# Substitutions in a nanobody against NADH-flavin reductase

The target was NADH-flavin reductase from Betaproteobacteria, possibly a single domain of it.

Target sequence: MVVGGAGSLEVAPGVQLVDTPEFPEQWKASALGAREALNLLRAETELNWTLLSPSAMLQPGQRTGQFRLGKDQLLVDAEGNSHISVEDYAVAMIDELEKGEHPRSRFTVGY

Starting nanobody, numbered sequentially along the chain: QVQLVESGGGPVEAGGSLRLSCAASGRTAFINRMAWFRQAPGKEREFLSVLIERIDRTSIADSVKGRFTMSRDPAKITVYLQMNGLKPEDTAVYYCAADLSYFLSRTSDPAAYGDWGQGTQVTVSS

Structure prediction before any mutation:
């Protein structure tokens, strides 16, 4: 189980979050590194890896147990904001460790 | 950058209707939100409506709910503002705006939007 970044999630077909004009410069280097890490994992042939990308904003908040899962596309709420609490990100991670529903793939979580 | 061009404004009698259009061009694949604002002389820009592109969801400000409706052309990057039951108080310059950010922001705040059209004048006579 790997903690991923949101930068490689698509906001439109063929368009990744890290490549958007408004992506904060201060986060770009780490987001590009996380994208490269996912690319390396996708070439893995022996390890049973899973990577969980957060939403664009990952912040301390509340554990609600109420969130959505996705694959390679950025999740946004009714206002177009992409966010998830650290607590609910952890719930999604533990749920996957118990269920194993995303073998050798990246998934994402958001409100 | 995204370029936005509003059209469809003009004079209209009170009680009448207008449909405004906003055509987007340039880096349109990056658009998260498209919104309508208006500005009457001597007043601040007022939020009217927003479309969230990813989820095809619109919302409308309470002040115009029931009279104004936002929609879009599903095949193109064009949004519309249908304005019914127009009043002299609706006289303003109407602006289209776009926001390319997916981070936390308030959709009704003009500062959230980085790209703006030139505006189209709507004048409602009594």
């Amino acid at each position: 189980m790997v903690v991923g970044g949101a930068g490689s999630l698509e906001v439109a077909p063929g368009v990744q979050l890290v490549d958007t004009p408004e992506f904060p410069e201060q986060w770009k280097a780490s987001a590009l590194g996380a994208r490269e890490a996912l690319n390396l994992l996708r070439a893995e042939t022996e390890l049973n890896w899973t990577l969980l990308s957060p939403s664009a904003m990952l912040q301390p908040g509340q554990r609600t147990g109420q969130f959505r899962l996705g694959k390679d596309q950025l999740l946004v709420d009714a206002e177009g904001n992409s966010h998830i609490s650290v607590e609910d990100y952890a719930v999604a991670m533990i749920d996957e460790l118990e269920k194993g529903e995303h073998p050798r793939s990246r998934f994402t979580v958001g409100y | 950058q995204v370029q936005l061009v509003e059209s469809g404004g003009g004079p209209v009698e009170a009680g009448g209707s207008l449909r405004l259009s906003c055509a987007a061009s340039g880096r349109t694949a990056f658009i998260n939100r498209m919104a309508w604002f208006r500005q009457a002389p001597g007043k601040e820009r007022e939020f009217l409506s927003v479309l969230i592109e990813r989820i095809d969801r619109t919302s409308i400000a309470d002040s115009v709910k029931g009279r104004f409706t936002m929609s879009r052309d599903p095949a193109k990057i064009t949004v519309y503002l249908q304005m019914n039951g127009l009043k002299p108080e609706d006289t303003a310059v109407y602006y289209c705006a776009a926001d390319l950010s997916y981070f936390l922001s308030r959709t009704s705040d003009p500062a959230a939007y980085g790209d703006w059209g030139q505006g189209t004048q709507v004048t409602v006579s009594s």

All structures here were computed, and every effect on binding is a prediction drawn from a model's assessment of the interface, not a measurement.

## CDR1, CDR2 and the target's 78–81 stretch

The first candidate, R33N in the nanobody's CDR1, underperformed the starting design by a wide margin in silico. R33 had hydrogen-bonded to target N81 and to the backbone of target E79 and G80, while also resting against G80. With asparagine, no reliable binding pose emerged. Asparagine can donate hydrogen bonds too, but it probably lacked the reach to replace arginine. The starting design remained the incumbent, the best so far and the basis for the next candidate.

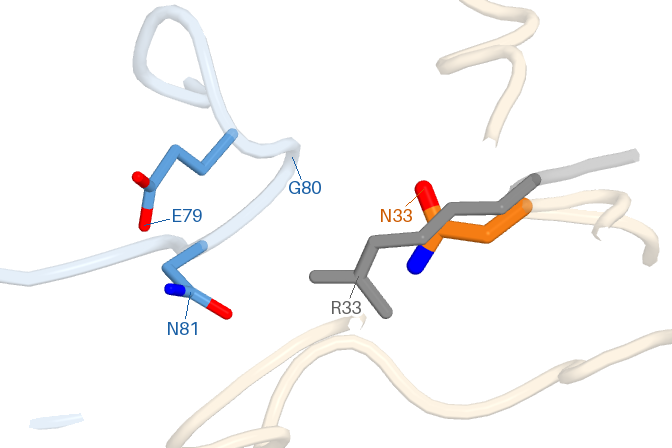
R33N beside target E79, G80 and N81, with the old side chain in gray, the new one in orange and target residues in blue. Throughout, dashed lines are the polar contacts of just the one model drawn; the text counts only contacts that most of the models share.

R57F, in CDR2, performed on a par with the incumbent in silico and was not kept. Phenylalanine lay against target A78 just as arginine had. Nanobody L100 picked up target E22, while I55 lost A78. Since a neutral ring served as well as a charged chain, this contact apparently did not depend on charge.

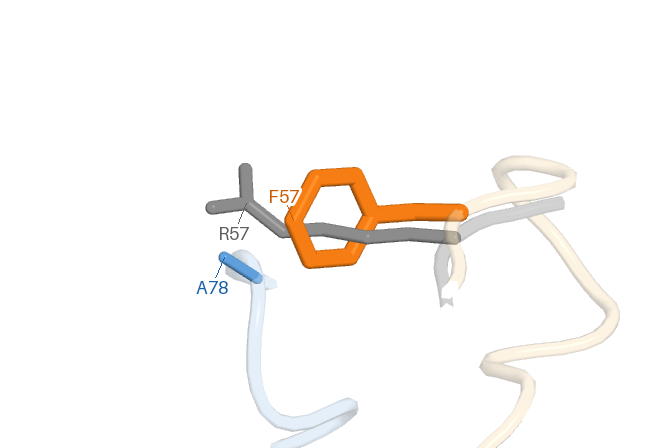
R57F next to target A78.

Combining R54Y in CDR2 with F103Y and S105D in CDR3 gave a candidate that heavily underperformed in silico. In the incumbent, R54 hydrogen-bonded to the backbone of target V11 and L74, F103 nestled among target F23, P24, W27, A56 and M57, and the backbone of S105 bonded to target N81. The candidate could not be placed with confidence. Having disturbed three separate contact sites, it left the cause of the decline open.

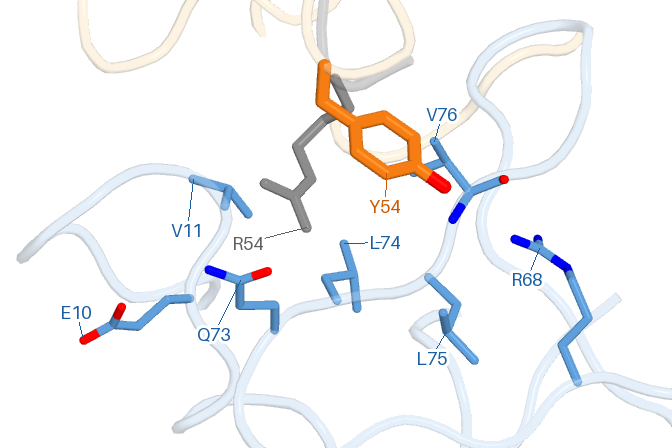
R54Y, with the variant laid onto the earlier design's pose, near target V11, L74 and V76.

## The margins of the interface

P110A, late in CDR3, made no appreciable difference in silico. Neither proline nor alanine kept a steady contact with the target, and any flexibility gained by removing the proline ring seemed unimportant. The incumbent stood.

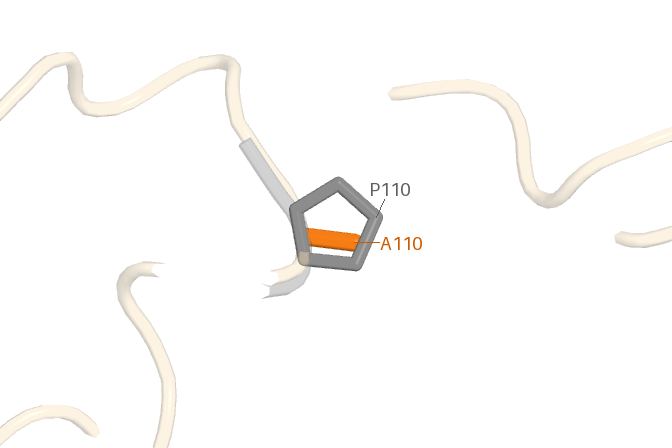
P110A, with no target residue close enough to be drawn.

With R27K in CDR1, the candidate roughly matched the incumbent in silico and was set aside. Both side chains only grazed target P21. Exchanging one long, positive residue for another at the rim left the local chemistry much the same.

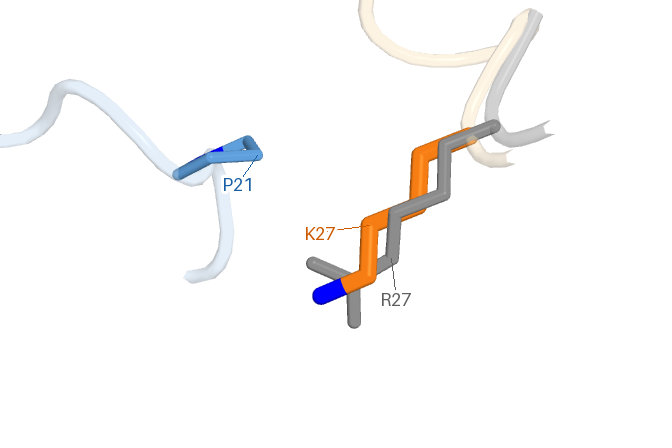
R27K near target P21.

## CDR3 and the neighboring loops

R27G, R57F and Y102H together underperformed badly in silico, and no dependable pose was found. R27 had been peripheral, and R57F had been neutral alone, so suspicion fell mainly on Y102H in CDR3. Y102 had pressed against target V11, L17, L74 and V76 and shared a backbone hydrogen bond with target S82. The smaller, more polar histidine may have suited that greasy surface poorly, although this candidate did not isolate it.

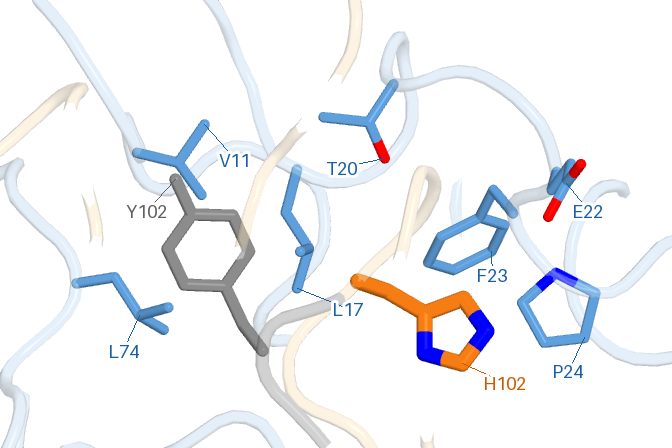
Y102H among target residues including V11, L17, F23 and L74.

The single substitution S105G outperformed the incumbent in silico and took its place. Serine and glycine made the same backbone hydrogen bond to target N81, so the contacts did not explain the gain. Glycine can adopt backbone angles that other residues find costly, and it may have let CDR3 settle more comfortably.

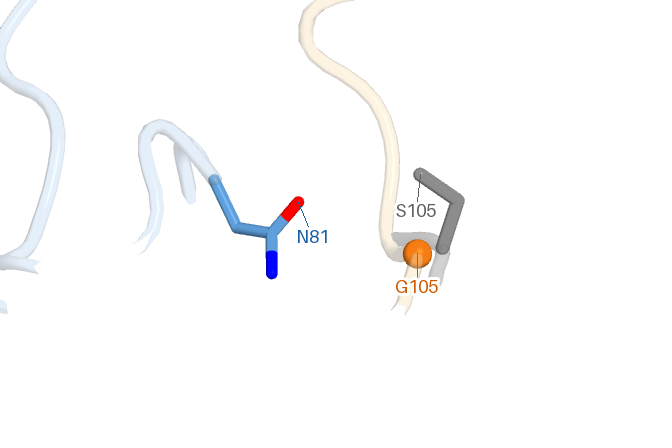
S105G beside target N81.

Next came F30S, R54T and R57Y, which as a group underperformed severely in silico. In CDR1, F30 had covered target V15, T20 and P21. R54 had lain against target V11 and V76 in addition to making its backbone bonds, and R57 had met target A78. The candidate yielded no trustworthy pose. Shrinking both 30 and 54 to small polar residues plausibly removed too much contact surface, but their shares could not be separated.

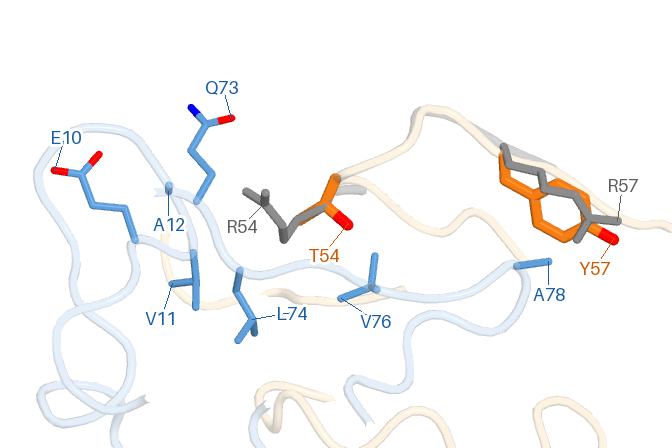
R54T and R57Y, with the variant laid onto the earlier design's pose, near target V11, L74, V76 and A78.

A candidate carrying R54W, Y102Q and G105Y underperformed in silico, and its pose shifted. W54 spread across target E10, V11, A12, Q73 and L74 but lacked arginine's hydrogen bonds. Q102 gave up tyrosine's hydrophobic contacts and its backbone bond to target S82, merely brushing target E22. Y105 made only glancing contact with target M57 and N81, without the bond to N81.

New contacts appeared elsewhere, including nanobody F103 with target V11, but N32 and R33 lost their bonds to the backbone of target G80 and E79, respectively. The added contact surface apparently could not make up for the lost hydrogen bonds and the uncovered hydrophobic patch.

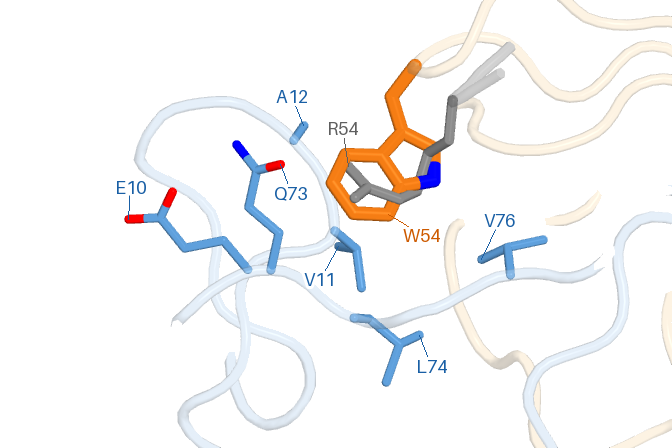
R54W against target E10, V11, A12, Q73, L74 and V76.

R33N returned alongside I55K and R57Y, and the result greatly underperformed the incumbent in silico. R33 had been bonding to target E79 and N81, while I55 and R57 both rested on target A78. Again no credible pose was obtained. Because R33N alone had done the same, it was probably sufficient here, and little could be learned about the two CDR2 substitutions.

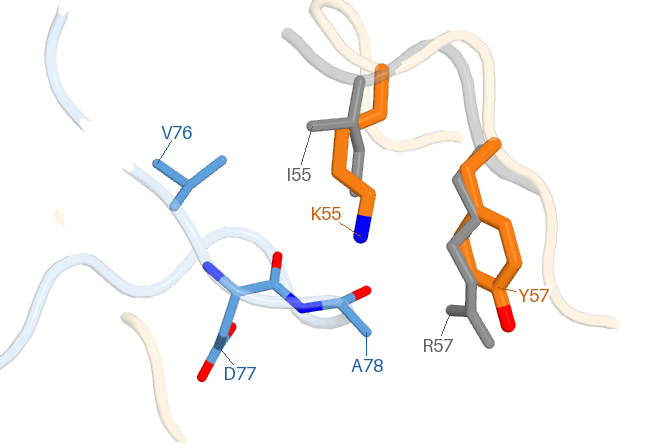
I55K and R57Y, with the variant laid onto the earlier design's pose, near target V76, D77 and A78.

## The hydrophobic surfaces around target W27 and L74

In silico, the combination of R27S, S101G and F103S underperformed by a long way. S27 lost the faint contact with target P21, and G101 only skimmed target E22, against which serine had rested. The largest change was at 103, where serine left the pocket formed by target F23, P24, W27, A56 and M57 and just grazed target N81.

Nanobody L100 and Y102 gained contacts with target E22 and V76, respectively, but Y102 lost its backbone bond to target S82. The emptied pocket was the likeliest cause of the decline.

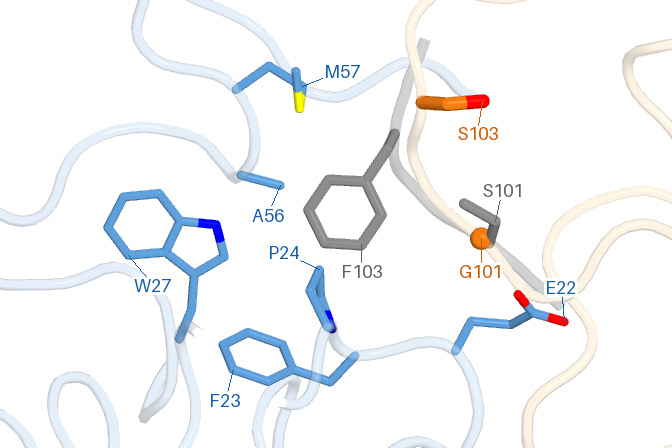
F103S and S101G near target E22, F23, P24, W27, A56 and M57.

F103D alone also strongly underperformed in silico. Aspartate kept only slight contact with target M57 and N81, and neighboring S101 lost target E22. This candidate isolated position 103. A short, charged side chain is costly to bury and cannot cover aromatic and proline rings as phenylalanine does, which probably accounted for the result.

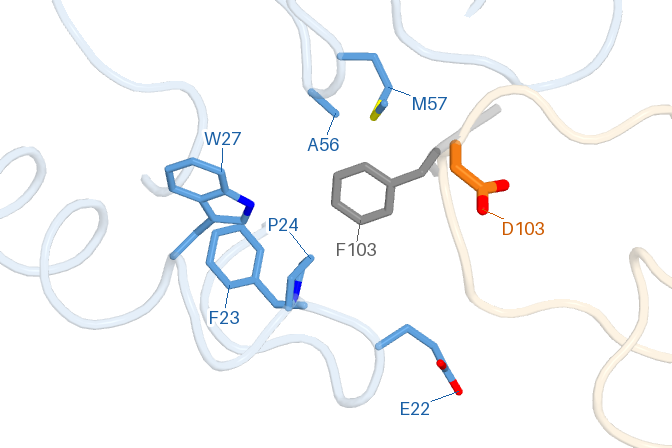
F103D at the pocket lined by target F23, P24, W27, A56 and M57.

R54L, S101N and L104K jointly outperformed the incumbent in silico, and all three were carried forward. L54 surrendered arginine's backbone bonds to target V11 and L74 but fitted against target V11, Q73, L74 and V76, a mostly nonpolar patch well suited to leucine. N101 rested on target E22 as serine had. K104 only brushed target N81, whereas leucine had sat against M57, N81 and H83.

Nanobody F103 also extended its contacts to target L17. No single substitution could be credited, but neither arginine's bonds at 54 nor leucine's packing at 104 had proved indispensable.

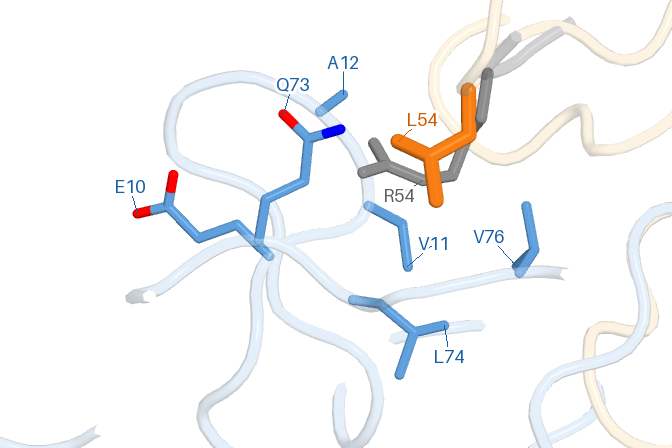
R54L beside target V11, Q73, L74 and V76.

The candidate with R27S, Y102I and R106S underperformed sharply in silico. The serines at 27 and 106 dropped marginal contacts with target P21 and E79, respectively. I102 kept the backbone bond to target S82 and still met L17 and L74, but no longer reached V11. Nanobody L100 also lost target P21, and F103 lost L17.

Hydrophobicity alone may have been inadequate at 102, where tyrosine's long ring spanned more of the patch. Removing two positive charges near an acidic stretch of the target or elsewhere at the rim could also have contributed.

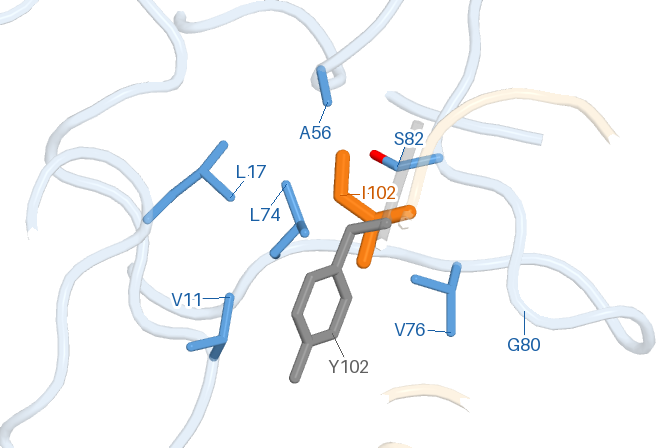
Y102I among target V11, L17, L74, V76 and S82.

## CDR3 between target W27 and E79

Two reversions, N101S and K104L, were paired with T107A, and the candidate underperformed in silico. S101 still met target E22, and L104 regained packing against target N81 and H83. A107 preserved threonine's backbone bond to target E79 but lost the packing against it. Elsewhere, nanobody R33 lost its bond to N81, and L100 lost target P21. Those losses may have outweighed leucine's restored contacts, though the three substitutions could not be judged separately.

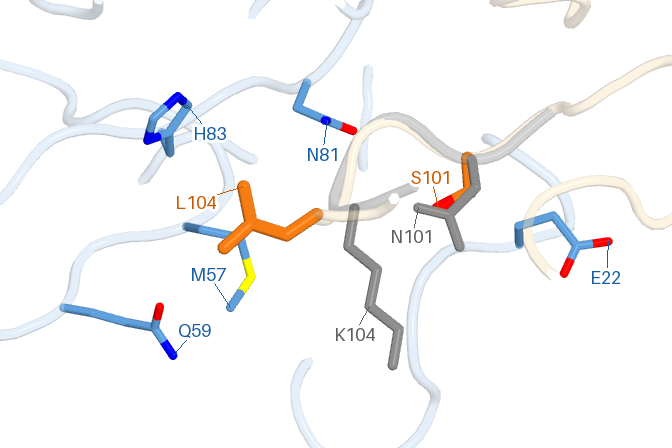
K104L and N101S near target E22, M57, N81 and H83.

F103I underperformed the incumbent in silico, though less steeply than F103D had against its own. Isoleucine held on to target P24, W27 and M57 but let go of L17, F23 and A56. It was suitably nonpolar, yet apparently too small and the wrong shape to fill a pocket that had accommodated a broad, flat ring.

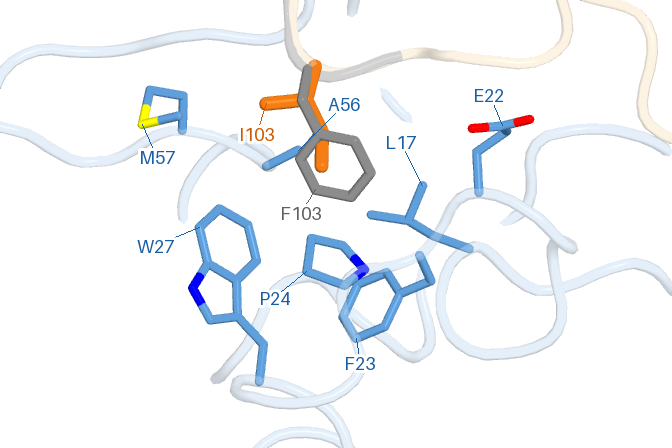
F103I among target L17, F23, P24, W27, A56 and M57.

With T107K, the candidate outperformed the incumbent in silico and replaced it. Like threonine, lysine lay against target E79 and bonded to it through the nanobody's backbone. Nanobody K104 additionally gained a backbone hydrogen bond to target N81. That bond may have helped, as may a positive charge near acidic E79, although no salt bridge was identified.

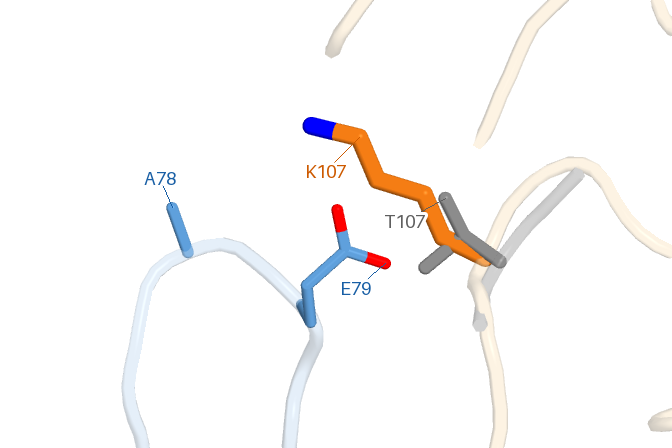
T107K next to target A78 and E79.

I55H, F103Y and K107G produced a candidate that drastically underperformed in silico and had no convincing pose. I55 had only lightly touched target V76, D77 and A78, but F103 had filled the hydrophobic pocket and K107 had engaged target E79. Both candidates containing F103Y lost their pose, hinting that the pocket disfavored an added hydroxyl. Each carried other substitutions, however, so this remained unproven.

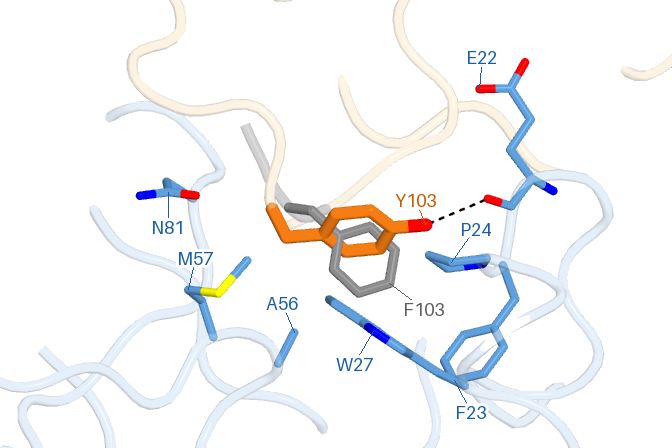
F103Y near target F23, P24, W27, A56 and M57.

## The target loop around V11

F30I, E53R and R57T together outperformed the incumbent in silico and were adopted. I30 kept phenylalanine's contacts with target V15 and P21 and exchanged T20 for V11. In CDR2, E53 had made no steady contact, whereas R53 hydrogen-bonded to the backbone of target V11, a partner that R54 had once engaged. By this stage, neither arginine nor threonine at 57 held a steady contact.

Nanobody N32 gained packing against target G80, while L54 lost its contacts with target Q73. The new bond and the nonpolar fit of I30 were both plausible contributors, but neither was tested alone.

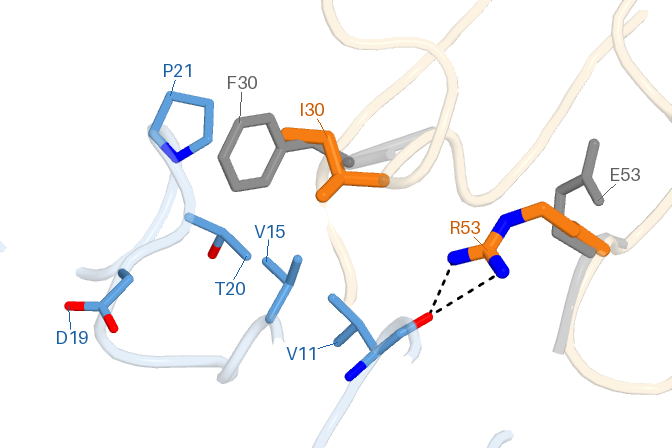
F30I and E53R near target V11, V15, T20 and P21.

## What this target wanted from a binder

That candidate was the best overall. It far outperformed the starting design in silico, with a confidently predicted interface, and carried F30I, E53R, R54L, R57T, S101N, L104K, S105G and T107K.

Final sequence: QVQLVESGGGPVEAGGSLRLSCAASGRTAIINRMAWFRQAPGKEREFLSVLIRLIDTTSIADSVKGRFTMSRDPAKITVYLQMNGLKPEDTAVYYCAADLNYFKGRKSDPAAYGDWGQGTQVTVSS

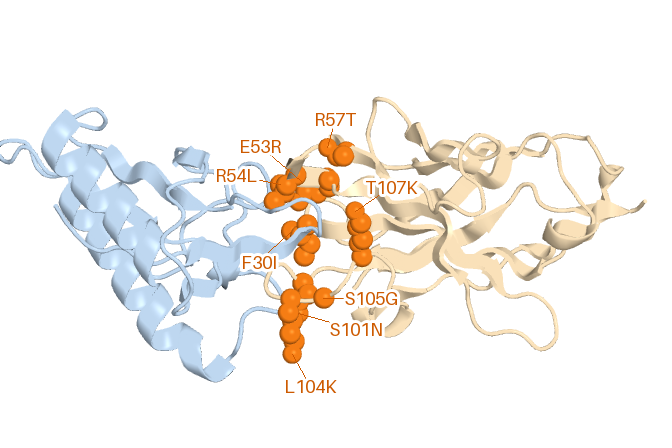
The whole final complex, with the target in pale blue, the nanobody in pale orange and side chains that differ from the start as orange spheres.

The predictions favored an aromatic pair in the nanobody's CDR3. F103 filled the pocket of target L17, F23, P24, W27, A56 and M57, while Y102 covered target V11, L17 and L74 and bonded to S82 through its backbone. Nonpolar I30 and L54 flanked target V11, and R53 bonded to its backbone, although support for these three came only from combined substitutions.

Along target E79 to N81, the predictions favored hydrogen bonding, with a long arginine at nanobody position 33, N32 bonding to target G80, and backbone bonds from positions 104, 105 and 107. Glycine at 105 and lysine at 107 each improved predicted binding when introduced alone. Positions 27, 57 and 110 tolerated the single substitutions tried but gained nothing from them.

The predictions argued most directly against shortening R33 to asparagine and against replacing F103 with a smaller or charged residue. With less certainty, they also disfavored tyrosine at 103, any of the replacements tried for Y102, and small polar residues at 30 and 54.